The starting design was a nanobody directed against the bacterial endoribonuclease YbeY.

Target sequence: MDVKEVENWTIKCLGELGYEDTEMSVLLVSDEHIRDLNRRYLSRDRPTNVISFSQQEGMGPAGNHLGDVVISIDTAKTEAMEAGMDMRSRLVELLVHGICHLAGYEHEGVDDVQAKEMARVEKMLIQKIKGY

Starting nanobody sequence: QVQLQESGGGSVQAGGSLRLSCVASGSDFSDFAFDWYRQAPGKQRELVAGISIGGSTNYGDFVKGRFTISRDNAKNTVYLQMDSLKPEDTAVYYCAATVPDSGNHLSRYWGHGTQVTVSS

Folding the sequences together gives this model.
Amino acid sequence: MDVKEVENWTIKCLGELGYEDTEMSVLLVSDEHIRDLNRRYLSRDRPTNVISFSQQEGMGPAGNHLGDVVISIDTAKTEAMEAGMDMRSRLVELLVHGICHLAGYEHEGVDDVQAKEMARVEKMLIQKIKGY
Amino acid sequence: QVQLQESGGGSVQAGGSLRLSCVASGSDFSDFAFDWYRQAPGKQRELVAGISIGGSTNYGDFVKGRFTISRDNAKNTVYLQMDSLKPEDTAVYYCAATVPDSGNHLSRYWGHGTQVTVSS
Repeated sequence: MDVKEVENWTIKCLGELGYEDTEMSVLLVSDEHIRDLNRRYLSRDRPTNVISFSQQEGMGPAGNHLGDVVISIDTAKTEAMEAGMDMRSRLVELLVHGICHLAGYEHEGVDDVQAKEMARVEKMLIQKIKGY
Repeated sequence: QVQLQESGGGSVQAGGSLRLSCVASGSDFSDFAFDWYRQAPGKQRELVAGISIGGSTNYGDFVKGRFTISRDNAKNTVYLQMDSLKPEDTAVYYCAATVPDSGNHLSRYWGHGTQVTVSS
């Protein structure tokens, strides 16, 4: 796994969404690490595939920072194997999902139109990353 | 909206102590996890200490038992007790509050920061 590749995917997604002067963080972690985050912030003592932290308006250290996306490599690998897809493709899916949440898209607790719009944007971003 | 205000920073000699406070307003304090972060000039922001909704604590490796985070839900305040301070602890210290939005998505709010300066 090339960290530069993940960086390039992230920059491409931000550009497509209109965030060219905006930064964000992507953390690739173990199941143990993401389980700790899940327990601390979501009261769930188990691993998960991705957690996103949006930075709300207010005063603080970050100026042009959209937030953080944290992905478990271990869970991503398991999910890729179970779905019969390569690990790289699964990482792209999880990254795009997290970025869309930071950009304000939602698929739970919303109507079908909003959920379909998020799915459309996710598909478009994945296609741009893969060069389709 | 959540607003956070840090206080208690200042200048102290190496070996000294400071107690930082972070007062939260605008929402239910008991629903948030809190963290203290610090950032020195030219350095990346780093986690100092965190305290979960349920009161469990965690610390950055560099703390080595010198700092203690606590919360007082009745006063809507989070504290960072800093003992045995070293010059390398010099930084702006930020309070952050984290609350679940939906699913695995969280919102994080930041205070303005308070300066801590440790002289040798």

With both chains numbered sequentially, nanobody residues 104 to 108, in CDR3, ran alongside the target strand around Phe53, joined to it by backbone hydrogen bonds. CDR1 and CDR2 met the target's helical Arg40 and Tyr41, while framework residues covered its loop at Gly60 and Pro61. Every structure described here, like every gain, loss or absence of change in binding, came from calculation rather than experiment.

In the first round, D35L was predicted to diminish binding greatly. The nanobody's Asp35 had hydrogen-bonded to the target's Tyr41, which a leucine side chain cannot do. The variant could not be placed reliably, so blaming that lost bond remained an inference.

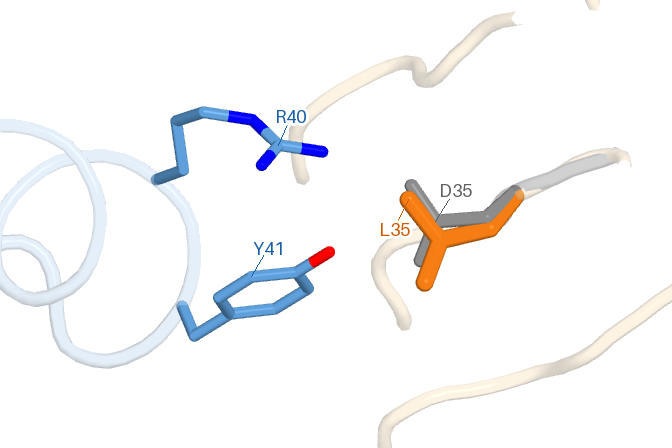
D35L overlaid on the earlier pose near target Arg40 and Tyr41, with the old side chain gray, the new one orange and target residues blue. These views use one predicted model apiece and draw its polar contacts as dashes; the discussion ignores those that don't recur across predictions.

S52K, in CDR2, also brought a large predicted loss. The serine had only grazed the target's Arg40. Lysine lay against it but put a positive charge near the target's Arg39, and the nanobody's Asn58 lost its packing with Arg40. Repulsion and crowding were plausible causes.

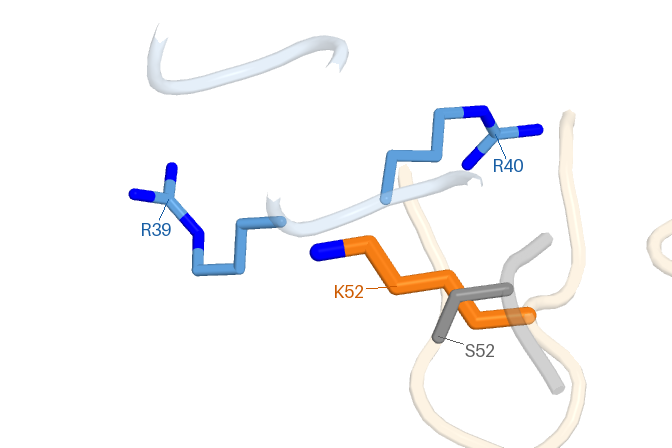
S52K beside target Arg39 and Arg40.

Predicted binding fell steeply with S102Y/H105Q/L106R, and no dependable pose emerged. Ser102 had hydrogen-bonded to the target's Glu106, His105 to its Ser52 and Ser54, and Leu106 had nestled among its Tyr41, Leu42 and Phe53. Arginine seemed ill suited to that hydrophobic patch, although the mutations were not separated.

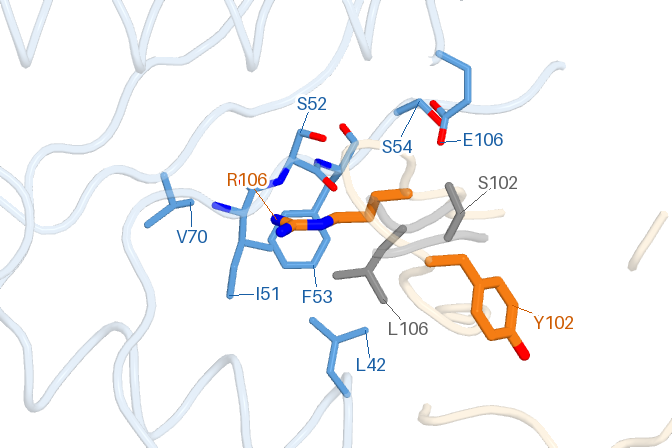
L106R and S102Y overlaid on the earlier pose near target Leu42, Phe53 and Glu106.

N58R/S102R/Y109L was expected to diminish binding. Arg58 replaced a hydrogen bond to the target's Arg40 with an encounter between like charges. Arg102 gave up the bond to target Glu106 for one to the backbone of Glu108, while Leu109 preserved contact with target Gln56. Either arginine could have contributed.

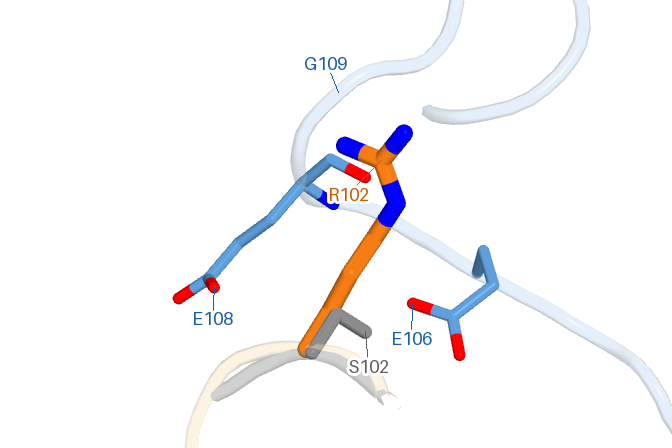
S102R with target Glu106, Glu108 and Gly109.

The next round, S52T/N58Y, was predicted to boost binding and supplied a new incumbent, the best design so far, on which further mutations were made. Thr52 now rested against the target's Arg40, as did Tyr58, though without the asparagine's hydrogen bond. The pair apparently offered the arginine more surface without adding positive charge.

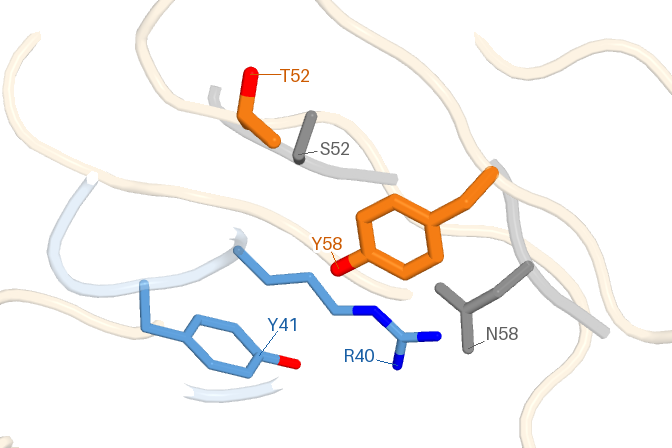
S52T and N58Y beside target Arg40 and Tyr41.

D35G/S107T sharply diminished predicted binding. Gly35 made no lasting contact with the target's Tyr41, and Thr107 only brushed its Gln56, to which the serine had hydrogen-bonded. The nanobody's Arg108 gained a salt bridge to target Asp68 but lost a bond to Tyr41. The result again suggested a need for Asp35, without isolating it.

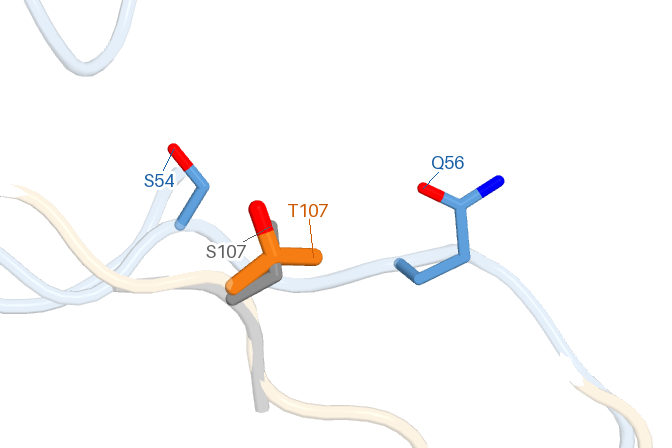
S107T near target Ser54 and Gln56.

A33V, in CDR1, boosted predicted binding and was carried forward. Both alanine and valine touched the target's Tyr41, so no new partner explained the gain. The additional methyl groups may simply have fitted the ring more snugly.

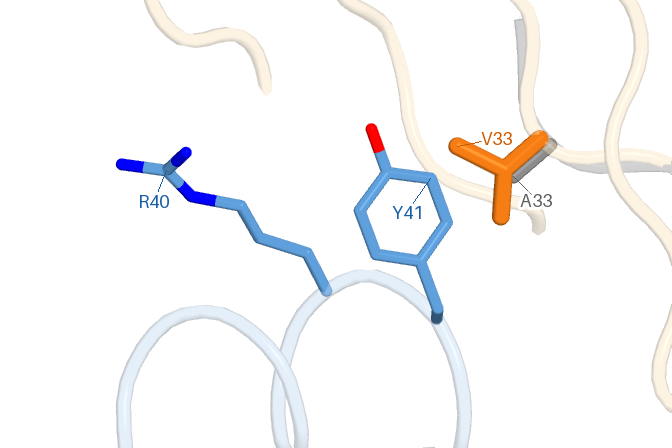
A33V beside target Arg40 and Tyr41.

With D101Y, predicted binding was essentially unchanged, and the incumbent stayed. The aspartate had made scant contact with the target. Tyrosine reached the target's Glu106, but the nanobody's Ser102 lost its hydrogen bond to that residue, perhaps cancelling any benefit.

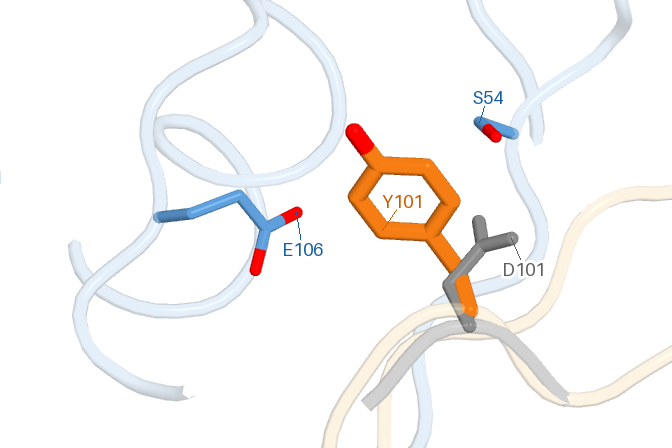
D101Y with target Ser54 and Glu106.

S102N/Y109F was likewise predicted to be neutral and was not adopted. Asn102 kept the bond to the target's Glu106 and added one to the backbone of its Glu108, though the nanobody's Asp101 now lay near the like-charged Glu106. Phe109 still met target Gln56, suggesting that the tyrosine hydroxyl was dispensable.

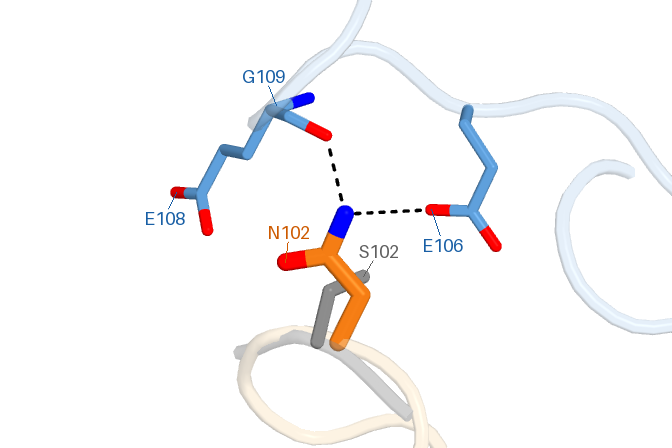
S102N with target Glu106, Glu108 and Gly109.

A large predicted loss followed L106G. Glycine retained backbone pairing with the target's Ser52 and Ser54 but abandoned the leucine's contacts with its Tyr41, Leu42 and Phe53. This single mutation implied that pairing alone was insufficient, probably because the hydrophobic patch was left unfilled and the loop more flexible.

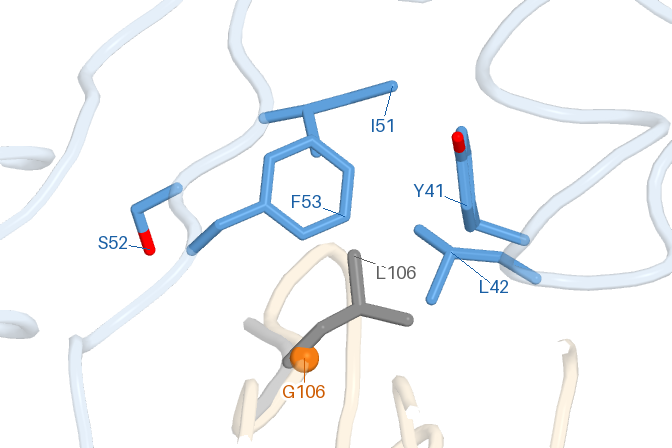
L106G among target Tyr41, Leu42, Ile51, Ser52 and Phe53.

H105Y/L106P was also predicted to diminish binding, though less severely. Tyr105 left the target's Ser54 and lay among its His97, His101 and His107. Pro106 kept hydrophobic contact with target Leu42 and Phe53 but lost Tyr41 and, lacking an amide hydrogen, the backbone pairing with target Ser52. Partial filling of the patch may have limited the damage.

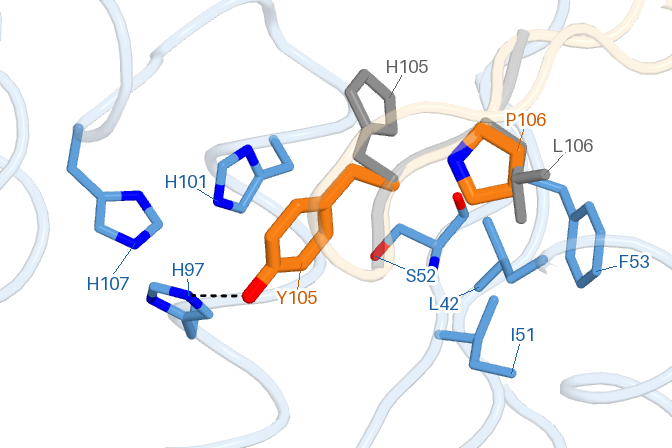
H105Y and L106P with target Leu42, Ser52, Phe53, His97, His101 and His107.

For N104S/H105Y/Y109F, the computed decline in binding was large. Ser104 preserved bonds to the target backbone but lost the asparagine's bonds to target Arg44 and Thr48. Tyr105 remained against target Ser54 and His101, and Phe109 against Gln56. The shortened side chain at 104 was a likely contributor, although both variants carrying Tyr105 had fared poorly.

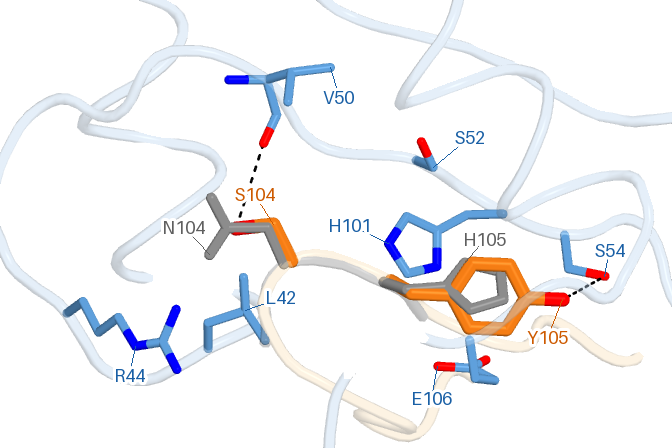
N104S and H105Y near target Arg44, Val50, Ser52, Ser54 and His101.

V33W/Y58E/Y109T was expected to diminish binding markedly, and its position on the target was uncertain. The replaced residues had contacted the target's Tyr41, Arg40 and Gln56. Tryptophan may have been too bulky where valine fitted, but no individual cause could be established.

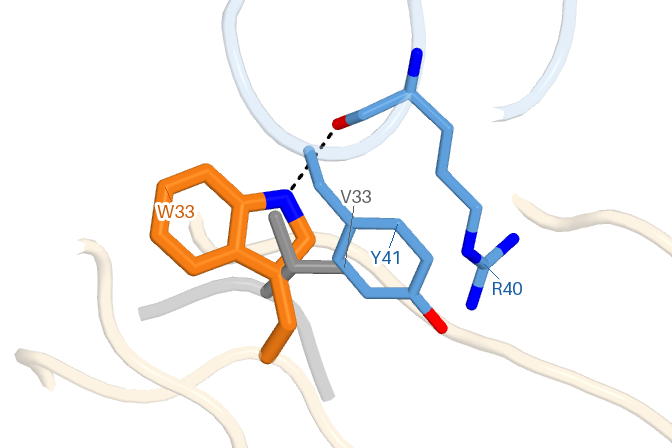
V33W beside target Arg40 and Tyr41.

P100A/G103A/R108Y was predicted to boost binding and became the incumbent. Tyr108 kept the arginine's backbone pairing and contact with target Phe53, gave up its bond to Tyr41, and spread across target Ser54 and Gln55, hydrogen-bonding to Gln55 and Asp68. The backbone of Ala103 bonded to the target's Arg44 and Glu108, whereas Ala100 largely withdrew from its Leu42. The aromatic ring and a less flexible residue 103 could each have helped.

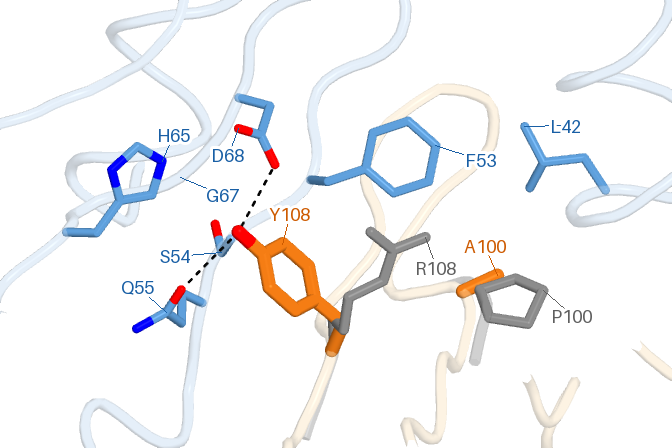
R108Y and P100A with target Leu42, Phe53, Ser54, Gln55 and Asp68.

Y58E/S102R/N104Y diminished predicted binding substantially. Glu58 and Arg102 formed salt bridges with the target's Arg40 and Glu106, respectively. Tyr104, however, lost the asparagine's bonds to target Arg44, Thr48 and Val50, bonding to Arg46 instead, and the nanobody's Ala103 lost its backbone bonds. Charge pairing apparently could not offset the disturbed network.

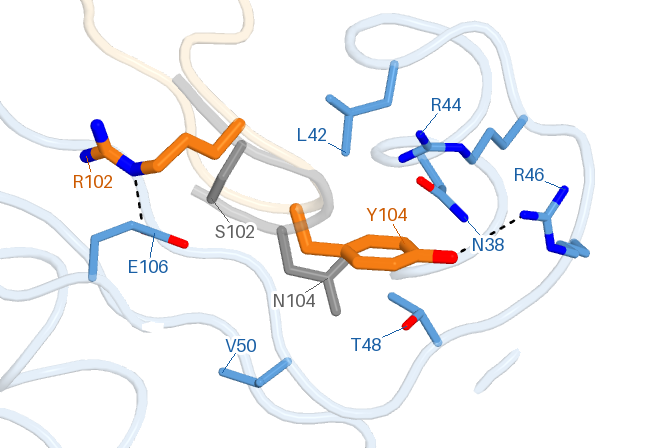
N104Y and S102R near target Arg44, Arg46, Thr48, Val50 and Glu106.

D101Y/A103L/Y108N produced a pronounced fall in expected binding. Asn108 kept the backbone pairing but lost the tyrosine's bonds to target Gln55 and Asp68. Leu103 pressed against target Arg44, to which neither it nor Asn104 now hydrogen-bonded, while Tyr101 met target Glu106. Because D101Y had earlier been neutral, suspicion fell on the other two mutations.

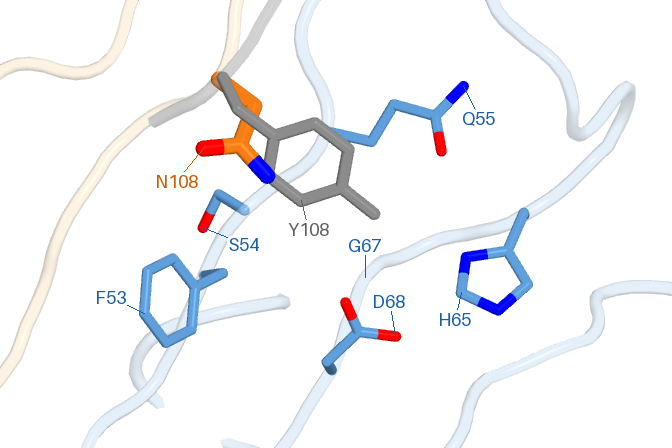
Y108N with target Phe53, Ser54, Gln55 and Asp68.

The best design overall therefore carried A33V/S52T/N58Y/P100A/G103A/R108Y. It had a confidently modelled interface and was predicted to bind much better than the starting nanobody.

Final nanobody sequence: QVQLQESGGGSVQAGGSLRLSCVASGSDFSDFVFDWYRQAPGKQRELVAGITIGGSTYYGDFVKGRFTISRDNAKNTVYLQMDSLKPEDTAVYYCAATVADSANHLSYYWGHGTQVTVSS

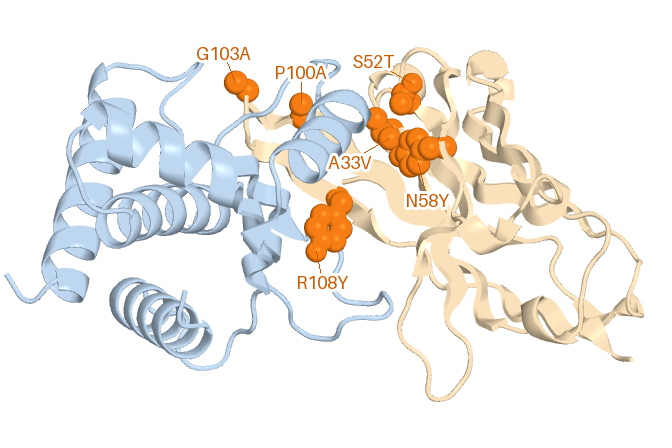
The final complex, with the target pale blue, the nanobody pale orange and side chains differing from the start as orange spheres.

The predictions favored a CDR3 paired with the target backbone from Ser52 to Gln56 and secured by fitting side chains. The clearest requirements were a hydrophobic leucine at nanobody position 106, against target Tyr41, Leu42 and Phe53, and Asp35 as a polar partner for Tyr41, with valine at 33 alongside. Evidence from combined mutations supported Asn104 for bonding to target Arg44 and Thr48, a small residue at 103, histidine at 105, serine at 107, and tyrosine at 108 reaching target Gln55 and Asp68. Uncharged threonine and tyrosine at 52 and 58 suited the target's Arg40, while positions 101, 102 and 109 tolerated some variation. The predictions disfavored positive charge near target Arg39 and Arg40, loss of the leucine's bulk or strand pairing, and new salt bridges gained at the expense of the hydrogen bonds around Asn104.